The target is an HTH arsR-type domain-containing protein.

Target sequence: MEESKKDKIRLIKKQFRKNTIYKFLQENMEIIANEDRFLILNLLNEKPCLLSDIEEALKKSQPSISHHLRILEKQNLIESNQKGKFKEYSISKQSFEKLLSIWNQWFHEIRLKDF

Starting minibinder sequence: SENLSPEEKLDRLAELFAQLGENPDDEDAQEKFKETVKSLAKQVPEEMKIYVKFLKMWYPLLMLFKKDKEVRKMLVDQFKQYVEMLKKQ

Folding the sequences together gives this model.
Amino acid sequence: MEESKKDKIRLIKKQFRKNTIYKFLQENMEIIANEDRFLILNLLNEKPCLLSDIEEALKKSQPSISHHLRILEKQNLIESNQKGKFKEYSISKQSFEKLLSIWNQWFHEIRLKDF
Amino acid sequence: SENLSPEEKLDRLAELFAQLGENPDDEDAQEKFKETVKSLAKQVPEEMKIYVKFLKMWYPLLMLFKKDKEVRKMLVDQFKQYVEMLKKQ
Repeated sequence: MEESKKDKIRLIKKQFRKNTIYKFLQENMEIIANEDRFLILNLLNEKPCLLSDIEEALKKSQPSISHHLRILEKQNLIESNQKGKFKEYSISKQSFEKLLSIWNQWFHEIRLKDF
Repeated sequence: SENLSPEEKLDRLAELFAQLGENPDDEDAQEKFKETVKSLAKQVPEEMKIYVKFLKMWYPLLMLFKKDKEVRKMLVDQFKQYVEMLKKQ
């Protein structure tokens, strides 16, 4: 393959990666930026909690908290484990480490500007 | 604060974020940061709003990683660089 064609393919893949990274970051940050979901994440960042612990801390209705927990769990930002008849929720350290890694990759790429 | 130019608000945000990097629980700095970002977002042209949206994202990242001093230092350094990039726009 000619070097010129290899360079063009490399640029196209880099641009596609930027678009995918941008969308991933934007989606996750919109989910995190909600005030109630951010408070839930901060609470779970300290320790795993039952639904009742989260209700008590935020003083919000169970349907409201359950709605936010479903959104966070669907995005893989939190995990749940069944403990008897109750679910215990916890932060997904892997997902936040991935988020930070992709954030750092995004930032590194916008600094370079080299083509 | 409403009297400040977008460039002056960006400089103030860099100062406030550095303060939060040293003490993430500083409630006064937290409030002033959020207020200044909101004010900046109202001043910028439509095409710049996405860049302010990304600028806002440093705050929740700092708070979620507040127990890791090395991550806080890295995020502050990034924020300062991003502010300088926006000022060149």

Every structure and outcome here is a computed prediction, not a measurement.

Is the F54Y variant a weaker or stronger partner for the target than the starting binder?

Prediction: Apparently neither. The binder's Phe54, in helix 3, rests against the target's Tyr22, Trp103 and Trp106. Tyrosine keeps Trp106 and meets Phe16 instead of the others, while the binder's Tyr51 gains the target's Ile9. These changes may offset each other. The starting design remains the template, the best design so far.

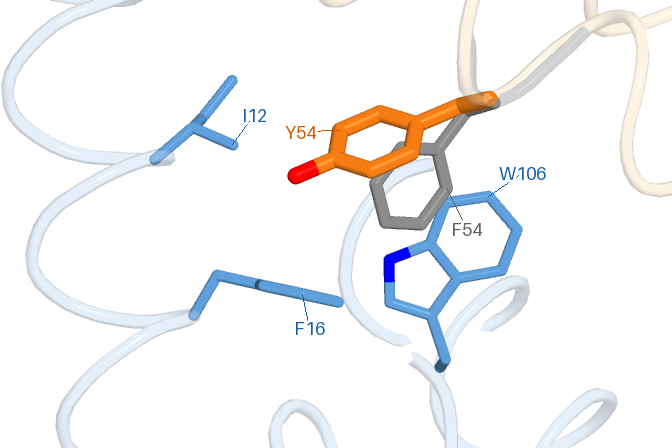
F54Y near the target's Ile12, Phe16 and Trp106, with the old binder laid onto the new pose (old side chain gray, new orange, target residues blue). Each close-up shows one of several predicted models, with close polar atoms joined by dashes; the discussion ignores those that don't recur across predictions.

Is the interaction with the target likely to be reinforced by L61V?

Prediction: No, likely undermined. Leucine and valine at this helix 3 position both touch the target's Met29 and Trp103, so the contacts do not explain the drop. Shorter, beta-branched valine may fill the space or suit the helix less well.

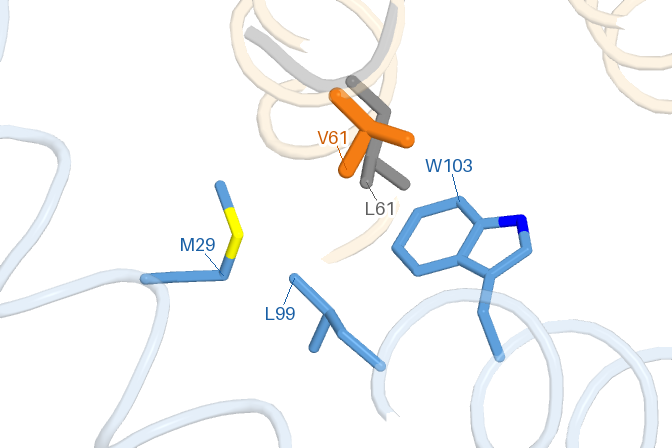
L61V beside the target's Met29, Leu99 and Trp103.

Briefly: what does combining I50Q, Q81E and Y82L do to binding?

Prediction: Impairs it. In helix 4, the binder's Tyr82 lies against the target's Trp106, Phe107 and Ile110, whereas leucine only grazes Phe107. The binder's Gln50 scarcely reaches the target's Tyr22, where isoleucine sat. Lost nonpolar contact probably outweighs the new salt bridge from binder Glu81 to target Arg111, though no swap is isolated.

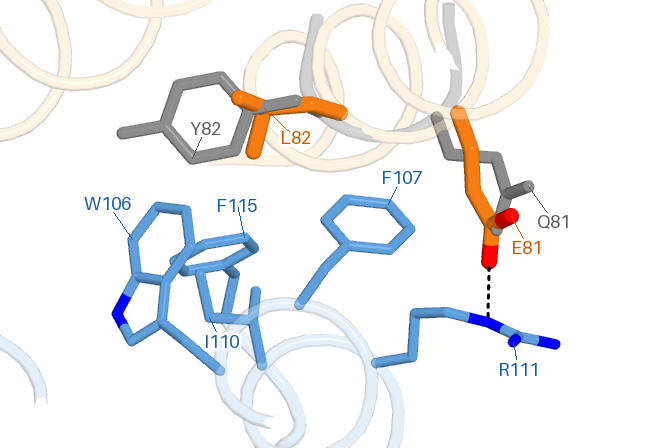
Q81E and Y82L with the target's Trp106, Phe107, Ile110, Arg111 and Phe115.

Does K53H compromise recognition of the target?

Prediction: No, recognition is essentially unaffected. Lysine and histidine at this helix 3 position both merely brush the target's Gln26, suggesting little to gain or lose. The template stays.

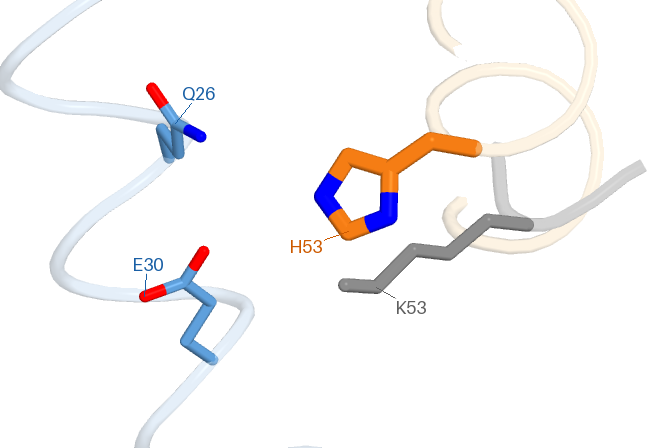
K53H near the target's Gln26 and Glu30.

Where does the variant with A18S, I50Q and P60Q land relative to the template?

Prediction: Above it. The binder's Gln60 keeps proline's contact with the target's Phe38 and adds Ile32; removing proline may also steady helix 3. Binder Gln50 hydrogen-bonds to target Tyr22, replacing a nonpolar contact, while position 18, in helix 1, has no lasting target contact either way. Credit cannot be divided, and all three swaps enter the template.

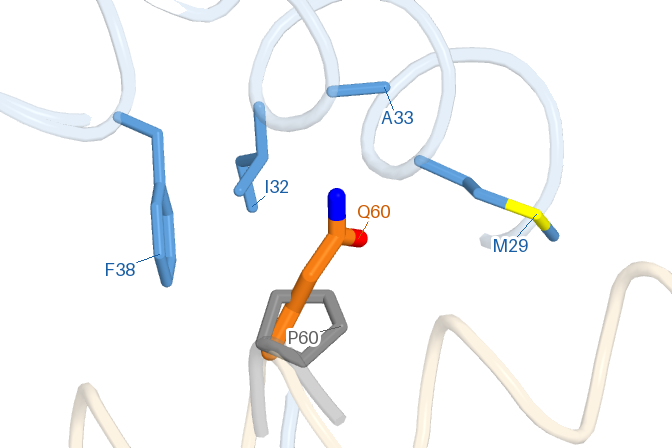
P60Q among the target's Met29, Ile32, Ala33 and Phe38.

Do F54Y, L64G and M74L together raise, lower or preserve binding?

Prediction: They lower it sharply, leaving no reliable model of the complex. In the template, Leu64 of helix 3 nestles among the target's Ile32, Phe38, Leu41 and Phe96, and Met74 of helix 4 meets the target's Leu100 and Asn104. Glycine would vacate that hydrophobic pocket and could loosen the helix, a plausible but unisolated cause.

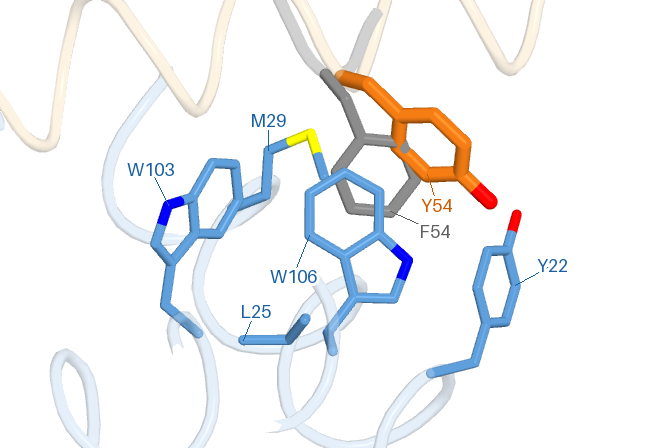
F54Y, laid onto the earlier design's pose, with the target's Tyr22, Leu25, Met29, Trp103 and Trp106.

Is the L64F variant a weaker or stronger partner for the target?

Prediction: Weaker, it appears. Phenylalanine touches the target's Asn45, Ile91 and Phe96 but gives up Ile32, Phe38, Leu41 and the hydrogen bond from the binder's backbone to Asn45. The rigid ring seems a poor fit for leucine's pocket.

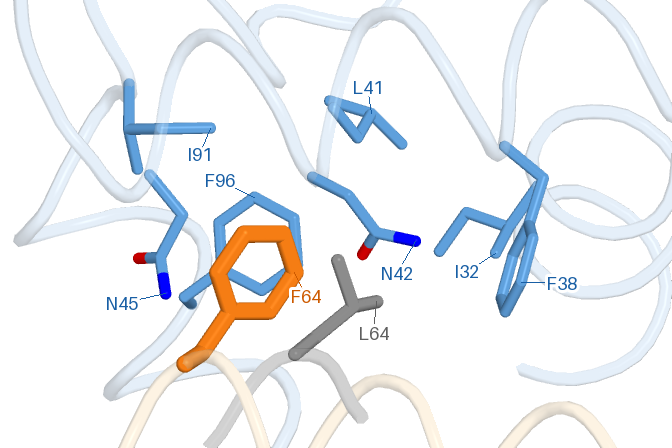
L64F with the target's Ile32, Phe38, Leu41, Asn42, Asn45, Ile91 and Phe96.

Is the interaction likely to be reinforced by M57F?

Prediction: Yes, likely reinforced. At this helix 3 position, phenylalanine retains the target's Met29 and Trp103 and trades Leu99 for Ile32. The target's Ile32 also gains a backbone hydrogen bond with binder Gln60, while parting from binder Leu64. The ring may fill this nonpolar patch more firmly than flexible methionine. M57F joins the template.

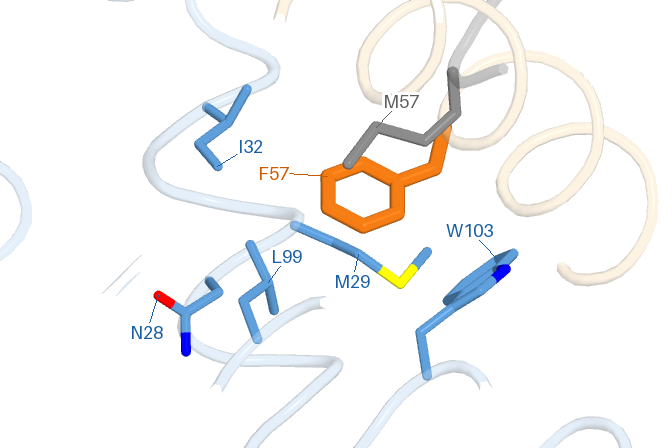
M57F among the target's Asn28, Met29, Ile32, Leu99 and Trp103.

Briefly: how do L64M, K67E and Q81E together affect binding?

Prediction: No appreciable effect. The binder's Met64 keeps leucine's contacts and also reaches the target's Ile91. In the binder's loop, Lys67 forms a salt bridge with the target's Glu46, where glutamate brings like charges together. Binder Glu81 gains a salt bridge to target Arg111, so gains and losses may cancel. The template is unchanged.

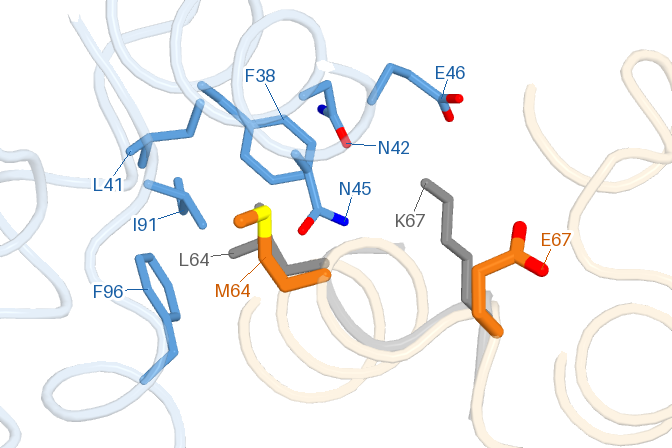
L64M and K67E with the target's Phe38, Leu41, Asn42, Asn45, Glu46, Ile91 and Phe96.

Do F57N, Y59N and K66V together compromise recognition?

Prediction: Yes, recognition is compromised. Each swap costs a target partner: binder position 57 loses Ile32, position 59 loses Phe38, and loop position 66 loses its salt bridge with Glu46. The binder's Gln60 also releases the target's Ile32. Any of these losses could contribute.

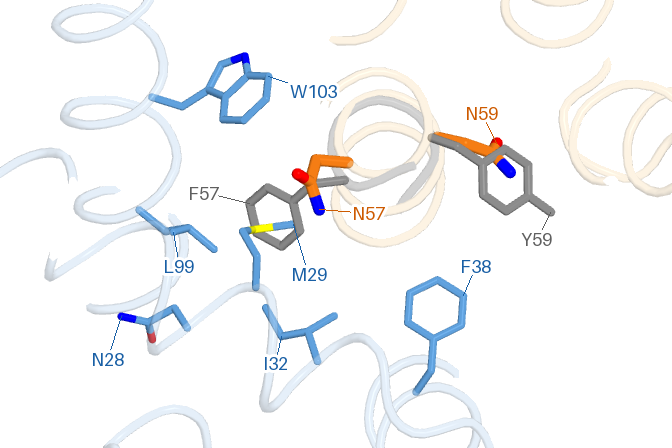
F57N and Y59N with the target's Asn28, Met29, Ile32, Phe38, Leu99 and Trp103.

Where does the variant with E47D, L64G and F65V land relative to the template?

Prediction: Far below it, and the binder cannot be placed with confidence. The template's Glu47 hydrogen-bonds through its backbone to the target's Lys13, and its Phe65 covers the target's Phe96 and Leu100. Shrinking binder Leu64 and Phe65 together probably removes a hydrophobic anchor at the end of helix 3, though individual effects are unresolved.

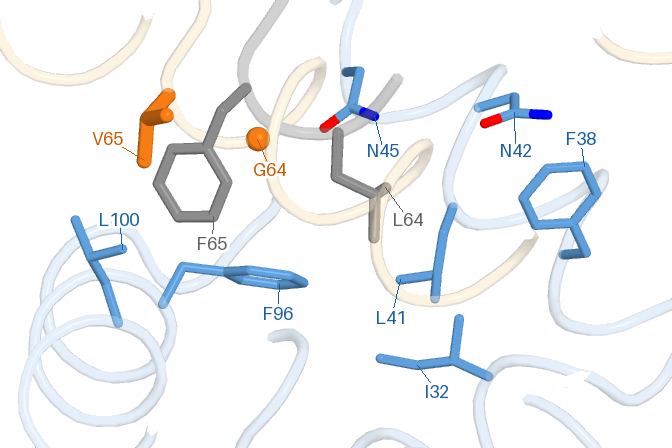
L64G and F65V with the target's Ile32, Phe38, Leu41, Asn42, Asn45, Phe96 and Leu100.

Does F54Y, made on the current template, raise, lower or preserve binding?

Prediction: Preserves it. Tyrosine keeps the target's Met29, Trp103 and Trp106, loses Tyr22 and hydrogen-bonds to Gln26, as the binder's Gln50 now does too. The hydroxyl seems to be accommodated without net benefit, and the swap is not kept.

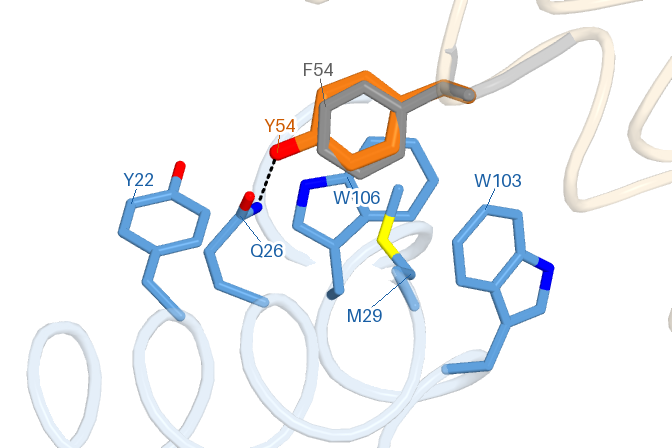
F54Y beside the target's Tyr22, Gln26, Met29, Trp103 and Trp106.

Is the L61M variant a weaker or stronger partner for the target?

Prediction: Weaker, it appears. Methionine keeps the target's Leu99 and Trp103 and adds Met29 and Leu100. However, the target's Met29 loses binder Phe54, and its Ile32 loses binder Phe57 and the hydrogen bond from binder Gln60. The longer side chain may gain contacts at its neighbors' expense.

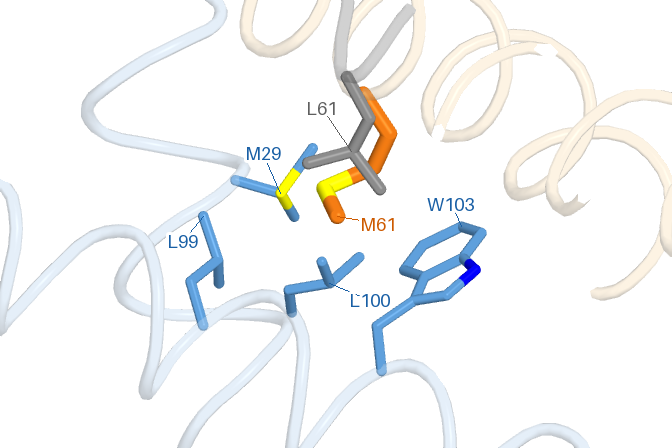
L61M among the target's Met29, Leu99, Leu100 and Trp103.

Is the interaction likely to be reinforced by L64H?

Prediction: No, likely undermined severely. Histidine lies against the target's Ile91, Lys93 and Phe96, abandoning Phe38, Leu41 and the hydrogen bond to Asn45. The binder's Trp58 also loses the target's Trp106. A polar ring appears to match neither the pocket's shape nor its oily lining.

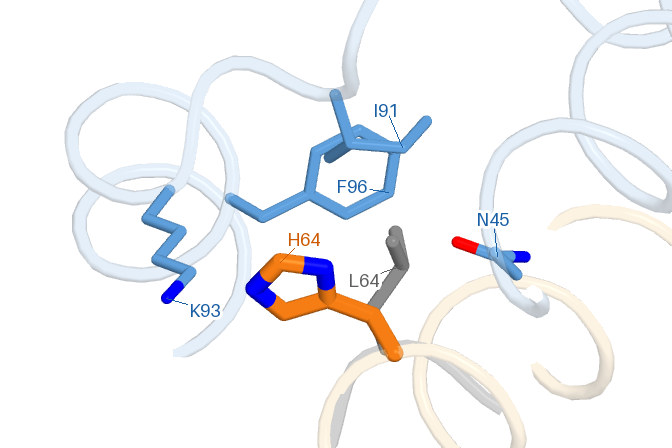
L64H with the target's Asn45, Ile91, Lys93 and Phe96, the old binder laid onto the new pose.

Briefly: K67N and binding?

Prediction: Essentially no effect. The binder's Lys67 pairs with the target's Glu46 and hydrogen-bonds to the backbone of neighboring Asn45, while asparagine only skims Glu46. These loop contacts seem dispensable, perhaps because water competes for them. The template keeps lysine.

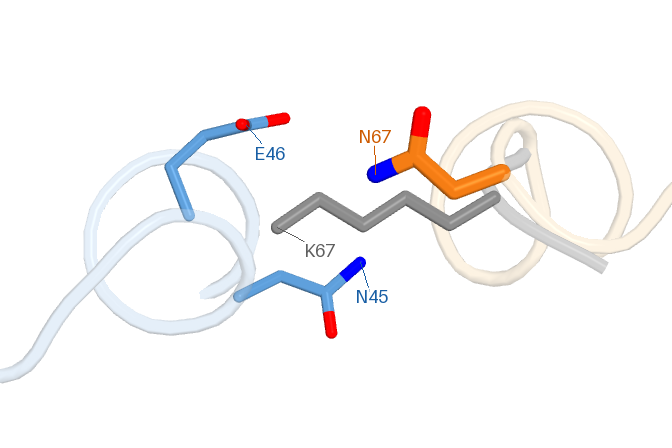
K67N near the target's Asn45 and Glu46.

Does F54I compromise recognition of the target?

Prediction: No, recognition is about the same. Isoleucine keeps the target's Trp106 but loses Tyr22, Met29 and Trp103. The contacts do not explain this tolerance, but an aromatic ring seems unnecessary here. The swap is not adopted.

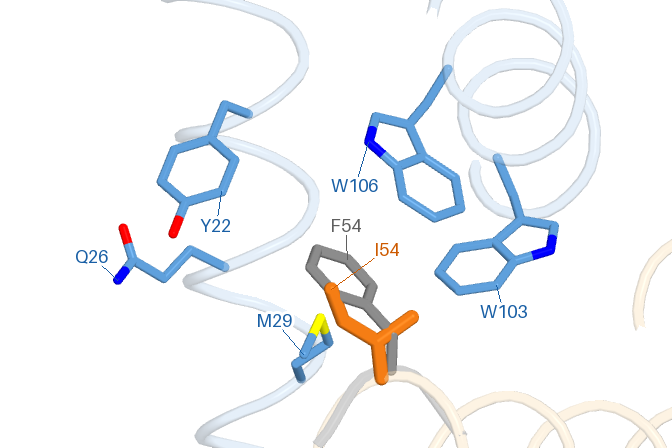
F54I with the target's Tyr22, Gln26, Met29, Trp103 and Trp106.

Where does the variant with Y51W, Q60H and L61E land relative to the template?

Prediction: Far below it, with no dependable bound arrangement. In the template, Tyr51 grazes target Ile9, Gln60 engages target Ile32 and Phe38, and Leu61 sits against target Leu99 and Trp103. Burying glutamate's charge in that last patch is probably costly, although the other swaps may contribute.

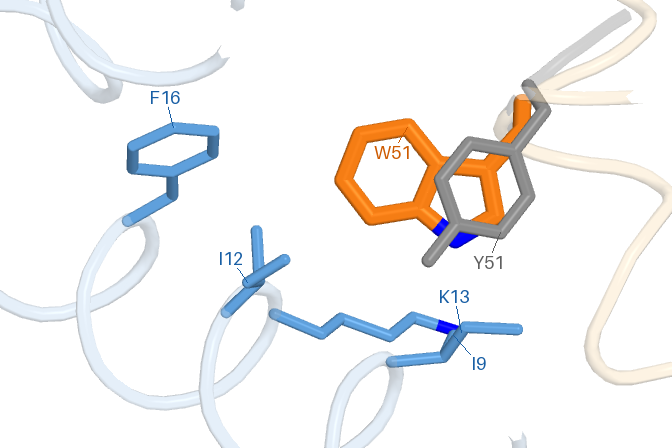
Y51W, laid onto the earlier design's pose, with the target's Ile9, Ile12, Lys13 and Phe16.

The best design overall carries A18S, I50Q, M57F and P60Q, and is predicted to be a far better partner than the starting binder, with a confidently modelled interface.

Final sequence: SENLSPEEKLDRLAELFSQLGENPDDEDAQEKFKETVKSLAKQVPEEMKQYVKFLKFWYQLLMLFKKDKEVRKMLVDQFKQYVEMLKKQ

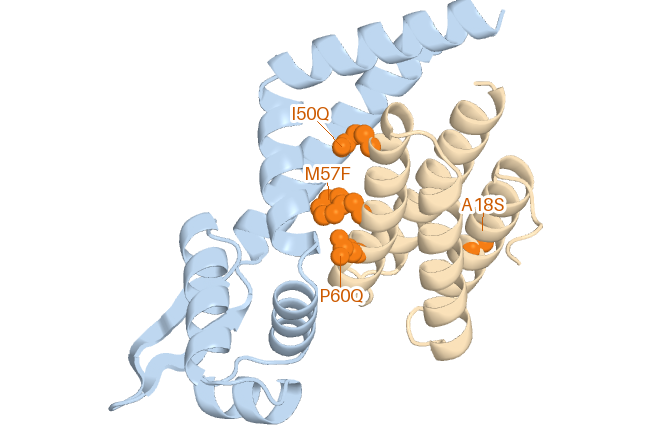
The whole final complex, with the target pale blue, the binder pale orange and side chains that differ from the start as orange spheres.

The predictions favor a largely hydrophobic binder face on helices 3 and 4. Position 64 suits leucine, or apparently methionine, against the target's Phe38, Leu41 and Phe96. Position 61 prefers leucine to valine or methionine beside the target's Leu99 and Trp103, and position 57 prefers phenylalanine against the target's Met29, Ile32 and Trp103. Glutamine at 60 offers a hydrogen bond to the target's Ile32 backbone, though its support, like that for keeping binder Phe65 and Tyr82, comes only from combined swaps. The binder's Trp58 and Gln78 engage the target's Trp103 and Phe107 but are untested, while positions 53, 54 and 67 tolerate the single swaps tried.

The predictions argue against rings at binder position 64 and, from combined swaps, against glycine there, a negative charge at 61, and smaller replacements for the aromatic residues at 57, 59, 65 and 82.